# Reading the interface of a minibinder for calcium-binding protein L

The target is calcium-binding protein L from Dictyostelium discoideum, or possibly one domain of it. Its binding site is a broad, mostly helical surface with many aliphatic and aromatic side chains and some polar and charged ones.

Target sequence: GQGNSKLSSDDIKKIMSKTNYTSEQVSQILKDYQSVNQDSKGLSLEEFKSFFSIRFKDYDDASILHMFKIFDSDKNGRISFKEFVGALFIITKSPVSDKLSFLFDMFDRDLNGYLDLEESYNILKLALNTSVGLGFDVSQAGSFAEGLLNSMNRNSHGGITKEEFIKKASVNDTFVRMLCLYQSYDTLLY

The binder has 66 residues and forms two helices joined by a loop.

Starting binder sequence: MKKTPSQFMLENLKDIIRVFLSLLKKVYEKGPPATEDEQFNLFVLALIMINNHILLEKAKFKEENQ

This is the structural model for those sequences.
Amino acid sequence: GQGNSKLSSDDIKKIMSKTNYTSEQVSQILKDYQSVNQDSKGLSLEEFKSFFSIRFKDYDDASILHMFKIFDSDKNGRISFKEFVGALFIITKSPVSDKLSFLFDMFDRDLNGYLDLEESYNILKLALNTSVGLGFDVSQAGSFAEGLLNSMNRNSHGGITKEEFIKKASVNDTFVRMLCLYQSYDTLLY
Amino acid sequence: MKKTPSQFMLENLKDIIRVFLSLLKKVYEKGPPATEDEQFNLFVLALIMINNHILLEKAKFKEENQ
């Protein structure tokens, strides 16, 4: 629990009832959370940054701060264990529409239900950086990304709505399989 | 020979990256403008790549701390 190094049995039961996690999975997630959380008050921004900055060198501080805000659902400036488990459940095991909703919110900085051109550019830039970090040659991708930006919708219509994103992506079997890949490996992850 | 969870996730992420880069290259070589479907597909692929990369790093962290 929040500010407590030991969860009550009621807290564990609530987490299990709201997720598909077993008691053993919740215990393992707690160990991971406690390995990062140095005090009993919940993850600070710096603890969250440390976890993600080591693993995602190309993410800028604004993106990391926004991700922190998404995890910190009660907006108290700390990520409680319950919030951490909730986010993991959405990412790994929840229905595809919930995964898409969470993913959209991760990059919708204003949480206004729209991804504008600037946010779309930042997403593409992060994808290219991910590709470089995993050993792909993207030397021509700058020109490709520039061409794409010239062809993307440019402020005349706003951005992609959350509803449109979920509706179109959820009916594409290839995207659904790619996004739900971790459900196939969830017993190996947690 | 058994692969760890992170090894499976990495292989699958690399496949998604190949699809993304191939589509990006196709859109560029065709010449602007990208169709609405091409723009949407590149956007969704990028989001899936970012999502799957986060979970890959989580799997690696867990495996390193077993």

All structures and binding effects described here come from computation, and none has been measured. Each mutant is built from and compared with the working design, the best binder so far. Mutations are always in the binder, and the residues they contact belong to the target.

## 1. Positions 47 and 52

Q: What happens with Leu47 to Tyr and Asn52 to Lys, both in helix 2?

A: The mutant ranks far lower and is dropped. Leu47 sits among target Leu103, Phe107, Ile123 and Phe165, while Asn52 hydrogen-bonds to the Met178 backbone. The mutant cannot be placed reliably, so its contacts are unknown. Burying a hydroxyl or a charge may be costly, but neither mutation is isolated.

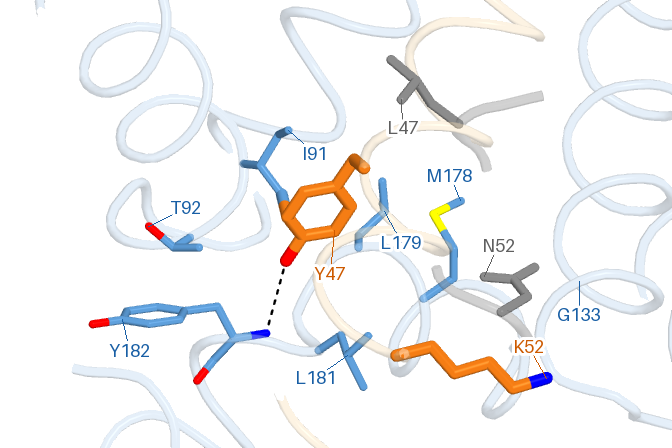
Leu47 to Tyr and Asn52 to Lys, with the old binder overlaid on the new pose, old side chains gray, new ones orange, and target residues including Met178 and Tyr182 blue. Each close-up shows one of several predicted models, with close polar atoms joined by dashes; the description keeps to bonds found in a majority of the models.

## 2. Positions 41 and 43

Q: How do Asn41 to Asp and Phe43 to Ile fare in helix 2?

A: The ranking hardly moves, and neither is kept. Asp41 touches target Phe175 just as Asn does. Ile43 retains Ser120 and adds Ile123 and Leu124, but binder Asn52 loses its hydrogen bond, possibly offsetting the extra packing.

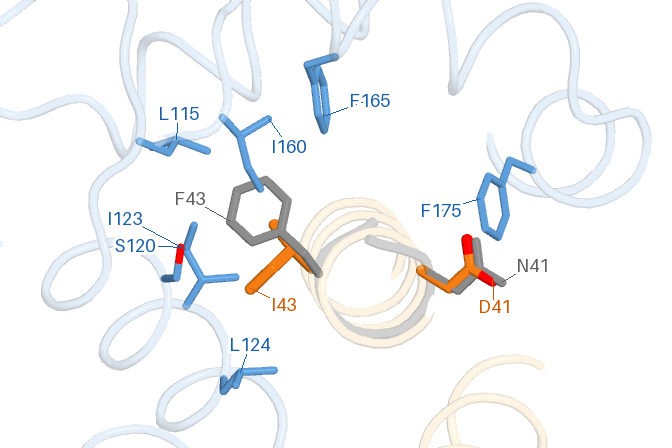
Asn41 to Asp and Phe43 to Ile, with target Ser120, Ile123, Leu124 and Phe175.

## 3. Positions 46 and 51

Q: What do Ala46 to Trp and Asn51 to Met do in helix 2?

A: The pair is predicted to impair binding severely and is discarded. Ala46 only grazes the target, whereas Trp46 presses against Leu115, Ile123, Leu124 and Leu149. Met51 keeps Leu103 and adds Ile91, Leu179 and Tyr182. These gains do not explain the result, though the bulk may crowd a closely fitted helix.

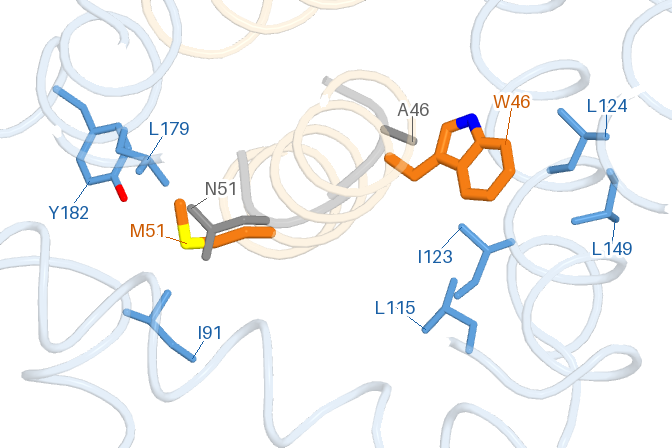
Ala46 to Trp and Asn51 to Met, with target Ile123, Leu124, Leu179 and Tyr182.

## 4. Positions 8 and 43

Q: What if Phe8 to Ile in helix 1 accompanies Phe43 to Ile?

A: Predicted binding is essentially unchanged, so the starting design stays. Ile8 still meets target Tyr185, and Ile43 still meets Ser120. Branched aliphatic groups seem able to stand in for both rings here.

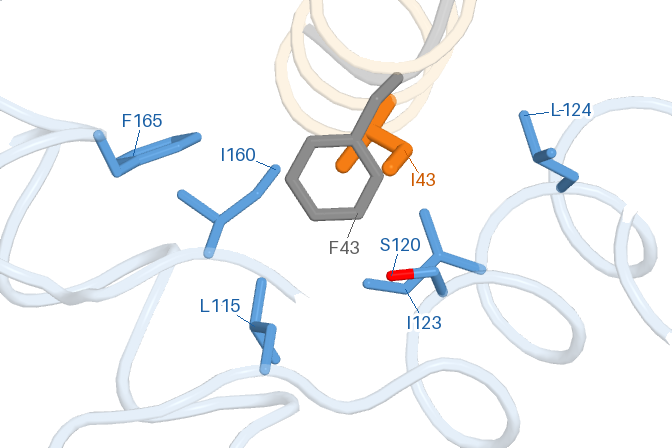
Phe43 to Ile, with target Ser120, Ile123 and Leu124.

## 5. Positions 32 and 61

Q: How does Pro32 to His in the loop, with Phe61 to Tyr in helix 2, compare?

A: It ranks about level and is not retained. Pro32 brushes target Ser151, while His32 finds no lasting partner. Position 61 trades target Phe51 and Arg55 for Ser53, with no evident benefit from the hydroxyl.

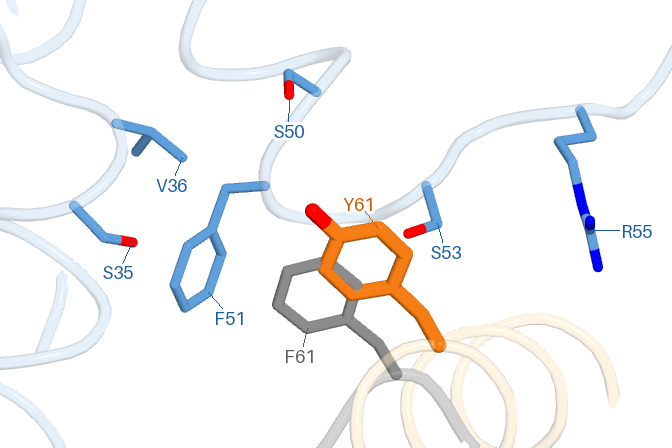
Phe61 to Tyr, with target Phe51, Ser53 and Arg55.

## 6. Position 24

Q: What is the effect of Leu24 to Ala in helix 1?

A: The rank is much the same, and Leu24 stays. Alanine maintains the contact with target Phe144 and also touches Leu148, suggesting that this patch does not need a long side chain.

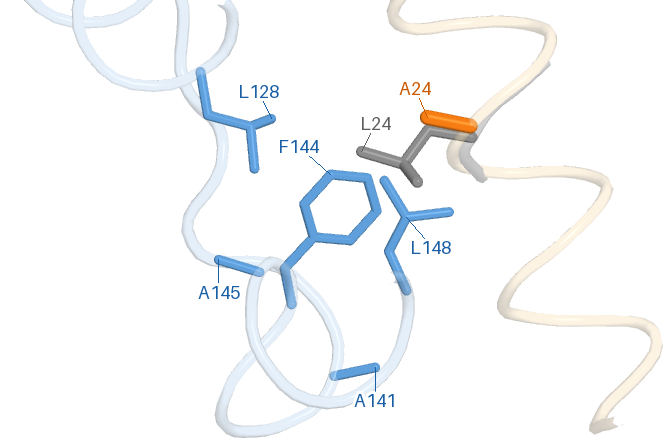
Leu24 to Ala, with target Phe144 and Leu148.

## 7. Positions 33 and 58

Q: What follows from Pro33 to Asp in the loop and Lys58 to Ile in helix 2?

A: The mutant is predicted to improve binding and becomes the working design. Asp33 gives up proline's contact with target Ser151 without a steady replacement. Position 58 moves from Tyr190 to Leu88 and Leu189. These leucines plausibly suit isoleucine better than a charged lysine, although the two mutations cannot be credited separately.

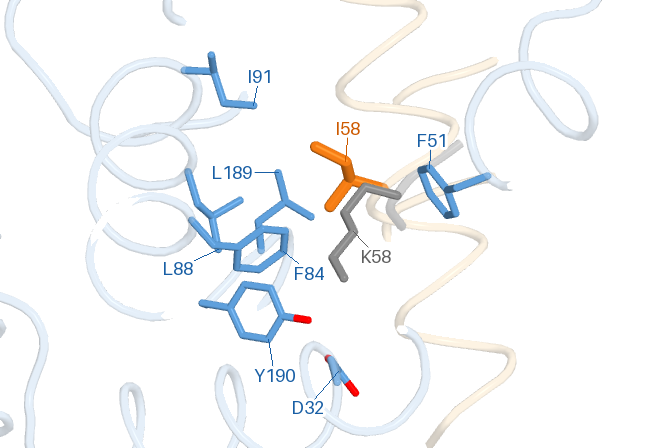
Lys58 to Ile, with target Leu88, Leu189 and Tyr190.

## 8. Positions 5 and 17

Q: Where do Pro5 to Gln and Ile17 to Trp, both in helix 1, leave the design?

A: It ranks about where it was, and neither is adopted. Position 5 keeps target Leu188. Trp17 retains Ser131 and Phe136 while exchanging Leu134 for Leu128 and Val138, apparently one nonpolar fit for another.

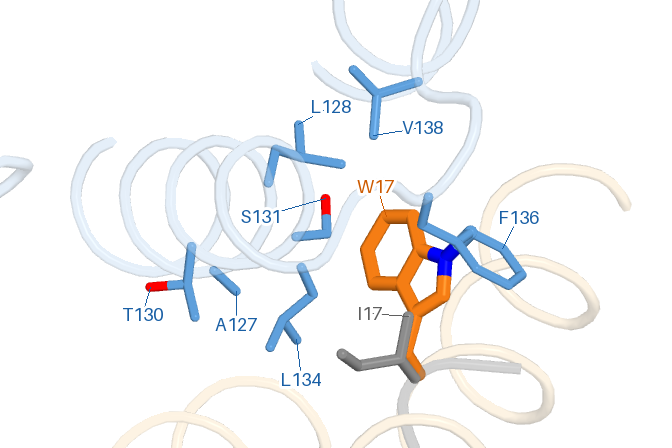
Ile17 to Trp, with target Leu128, Ser131, Phe136 and Val138.

## 9. Position 43

Q: How does Phe43 to Ile fare alone in the current working design?

A: It ranks higher and is carried forward. Phe43 here contacts target Ser120, Leu124, Met152 and Ile160, and Ile43 keeps Ser120 and Leu124. Nearby, binder Gln39 gains a hydrogen bond to Ser151, and binder Leu42 reaches Leu148. The smaller residue may let its neighbors settle. Mutants 2 and 4 show no gain, so the benefit appears to depend on the surrounding sequence.

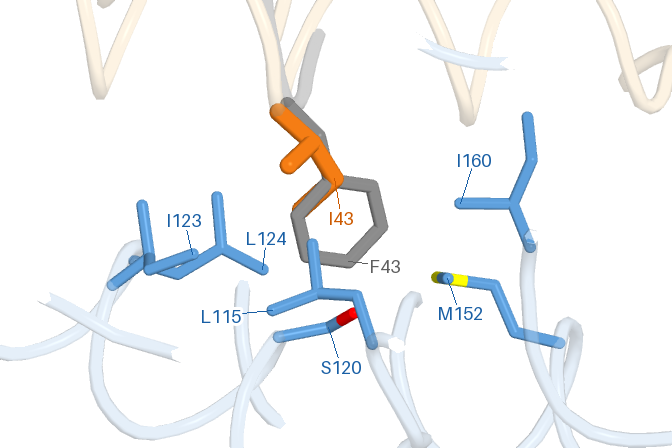
Phe43 to Ile, with target Ser120, Leu124, Met152 and Ile160.

## 10. Positions 9 and 66

Q: What comes of Met9 to Tyr in helix 1 and Gln66 to Pro at the C-terminus?

A: Predicted binding holds steady, and both are set aside. Tyr9 stays against target Tyr182 and swaps Leu188 for Leu189. Gln66's hydrogen bond to target Gln28 gives way to one between the binder backbone and target Lys31. Both look like even exchanges.

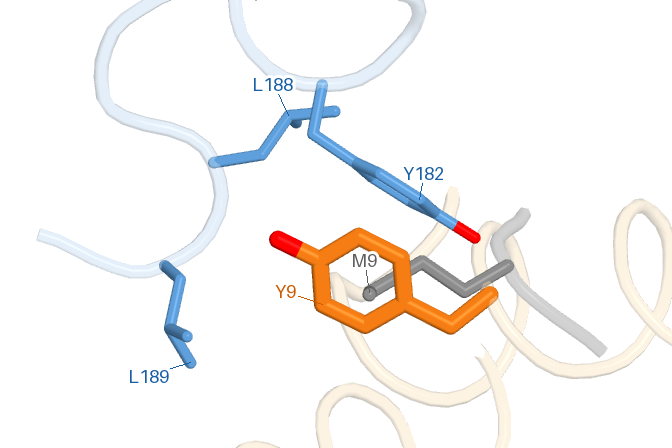
Met9 to Tyr, with target Tyr182, Leu188 and Leu189.

## 11. Positions 37 and 39

Q: What do Asp37 to Tyr and Gln39 to Leu do early in helix 2?

A: They leave the rank about the same and are not kept. Position 37 loses its salt bridge to target Lys168 and only skims Asn172. Leu39 keeps Met152 but loses Leu148 and the Ser151 hydrogen bond. These polar links seem dispensable, or new packing elsewhere compensates.

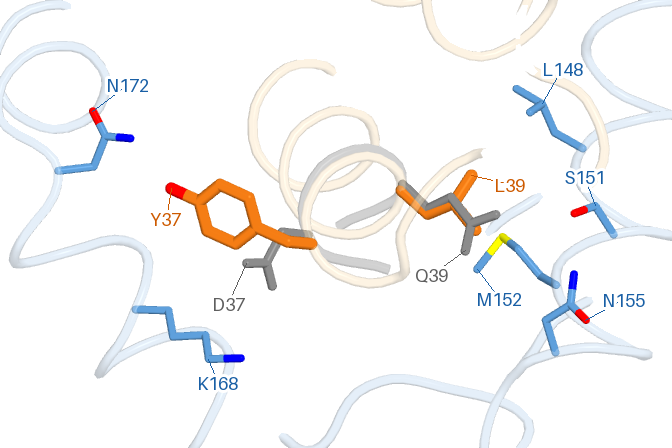
Asp37 to Tyr and Gln39 to Leu, with target Ser151, Met152, Lys168 and Asn172.

## 12. Positions 25 and 40

Q: How do Lys25 to Ile in helix 1 and Phe40 to Tyr in helix 2 compare?

A: The mutant ranks alongside the working design, which stays. Ile25 has less contact with target Phe144 than lysine does. Tyr40 hydrogen-bonds to Glu164 and the Gly159 backbone but loses Phe165. The new bonds may only repay the cost of taking the hydroxyl out of water.

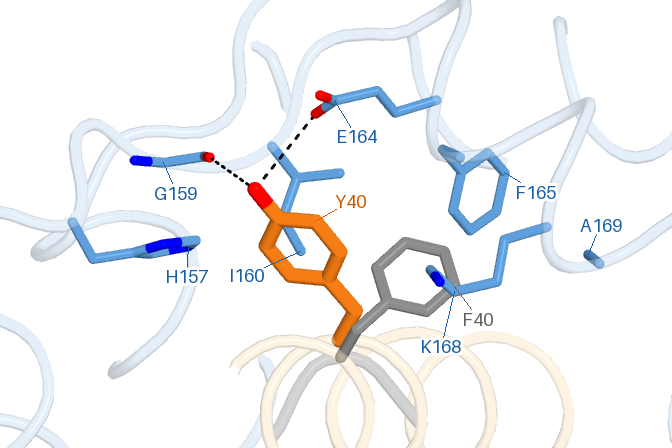
Phe40 to Tyr, with target Gly159, Glu164 and Phe165.

## 13. Positions 24 and 49

Q: What happens when Leu24 to Ala is paired with Met49 to Val in helix 2?

A: The mutant ranks slightly higher and becomes the working design. Ala24 preserves the contact with target Phe144, while Val49 keeps Ala127 and adds Thr130. Compact valine may fit well against these small residues. Ala24 alone is neutral in mutant 6, but that background differs, so the credit remains uncertain.

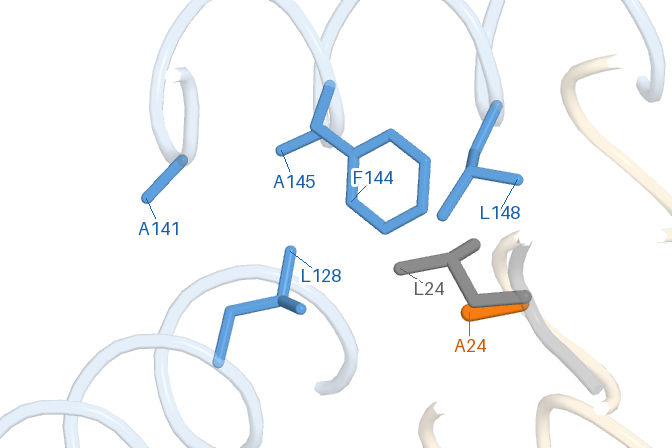
Leu24 to Ala, with target Ala141, Phe144 and Leu148.

## 14. Positions 13 and 50

Q: What results from Leu13 to Phe in helix 1 and Ile50 to Trp in helix 2?

A: Little changes in predicted binding, and neither is retained. Phe13 keeps target Leu134 and adds Thr130. Trp50 hydrogen-bonds to target Tyr59 and reaches Met67, Leu103 and Met106, but leaves Ile123 and Ala127. The pocket seems to accommodate a large ring without rewarding it.

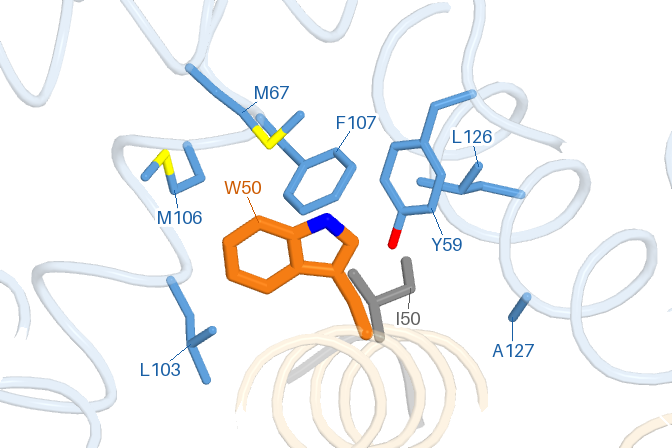
Ile50 to Trp, with target Tyr59, Met106 and Phe107.

## 15. Positions 8 and 62

Q: How do Phe8 to Met in helix 1 and Lys62 to Leu in helix 2 fare?

A: Together they are predicted to impair binding, and they are dropped. Phe8 lies against target Tyr182, Tyr185 and Leu188, whereas Met8 scarcely reaches Tyr182. Leu62 loses lysine's hydrogen bond to the Thr187 backbone and sits by target Asp32, Tyr185 and Leu189. Lost ring packing, the lost bond or a nonpolar group beside an acid could each contribute.

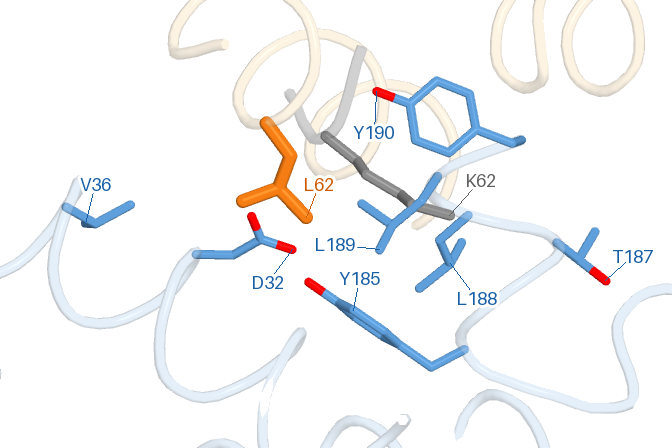
Lys62 to Leu, with target Asp32, Tyr185, Thr187 and Leu189.

## 16. Position 47

Q: What does Leu47 to Phe do in the middle of helix 2?

A: The rank is effectively unchanged, so Leu47 remains. The ring keeps target Phe107, Ile123 and Phe165 and adds Leu103, Phe104 and Leu115. This tolerance suggests that ring size alone does not explain mutant 1.

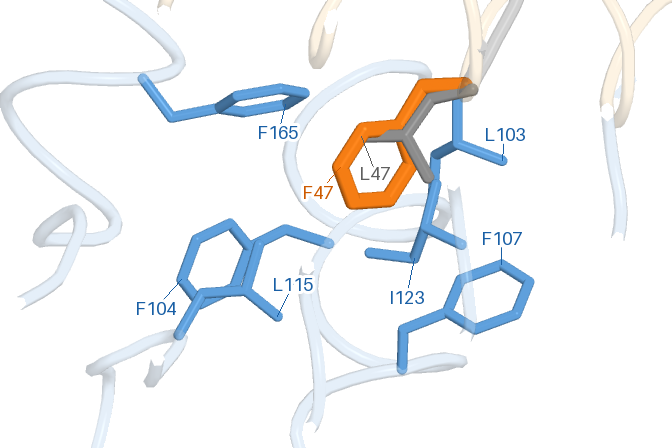
Leu47 to Phe, with target Leu103, Phe107, Ile123 and Phe165.

## 17. Positions 17 and 48

Q: What follows from Ile17 to Gln in helix 1 and Ile48 to Trp in helix 2?

A: The mutant ranks lower and is not kept. Gln17 hydrogen-bonds to the target Thr130 backbone but loses Phe136. Trp48 retains Phe175 and Leu179 while trading Met178 for Lys99 and Leu103. Either polarity at 17 or bulk at 48 may disturb the nonpolar fit.

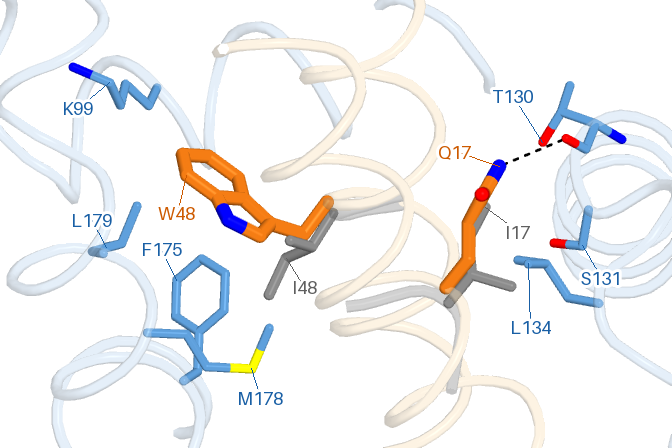
Ile17 to Gln and Ile48 to Trp, with target Thr130, Phe175, Met178 and Leu179.

## The best design and what the target wants

Mutant 13 is the best overall and ranks far higher than the start. It carries Leu24 to Ala, Pro33 to Asp, Phe43 to Ile, Met49 to Val and Lys58 to Ile.

Final binder sequence: MKKTPSQFMLENLKDIIRVFLSLAKKVYEKGPDATEDEQFNLIVLALIVINNHILLEIAKFKEENQ

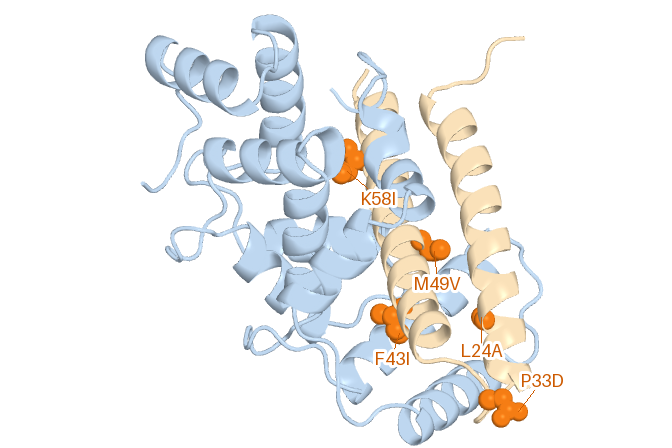
The final complex, with the target pale blue, the binder pale orange and side chains that differ from the start as orange spheres.

The predictions favor a long nonpolar surface on binder helix 2, carried by Phe40, Ile43, Val44, Leu47, Ile48, Ile50, Leu55 and Ile58. The higher-ranking designs bring in branched aliphatic residues at 43, 49 and 58, while 47 and 50 also tolerate Phe and Trp, respectively. Helix 1 contributes nonpolar packing through Phe8, Met9, Ile17, Phe20 and Leu21, and alanine suffices at 24. Polar binder residues complete the modelled fit: Asn52 and Lys62 hydrogen-bond to the target backbone, and Glu57 and Glu64 pair with target Arg55.

The combinations to avoid, each judged only as a pair, are Tyr47 with Lys52 and Trp46 with Met51, and less severely Met8 with Leu62 and Gln17 with Trp48. Overall, the predictions favor well-fitted nonpolar side chains over added bulk.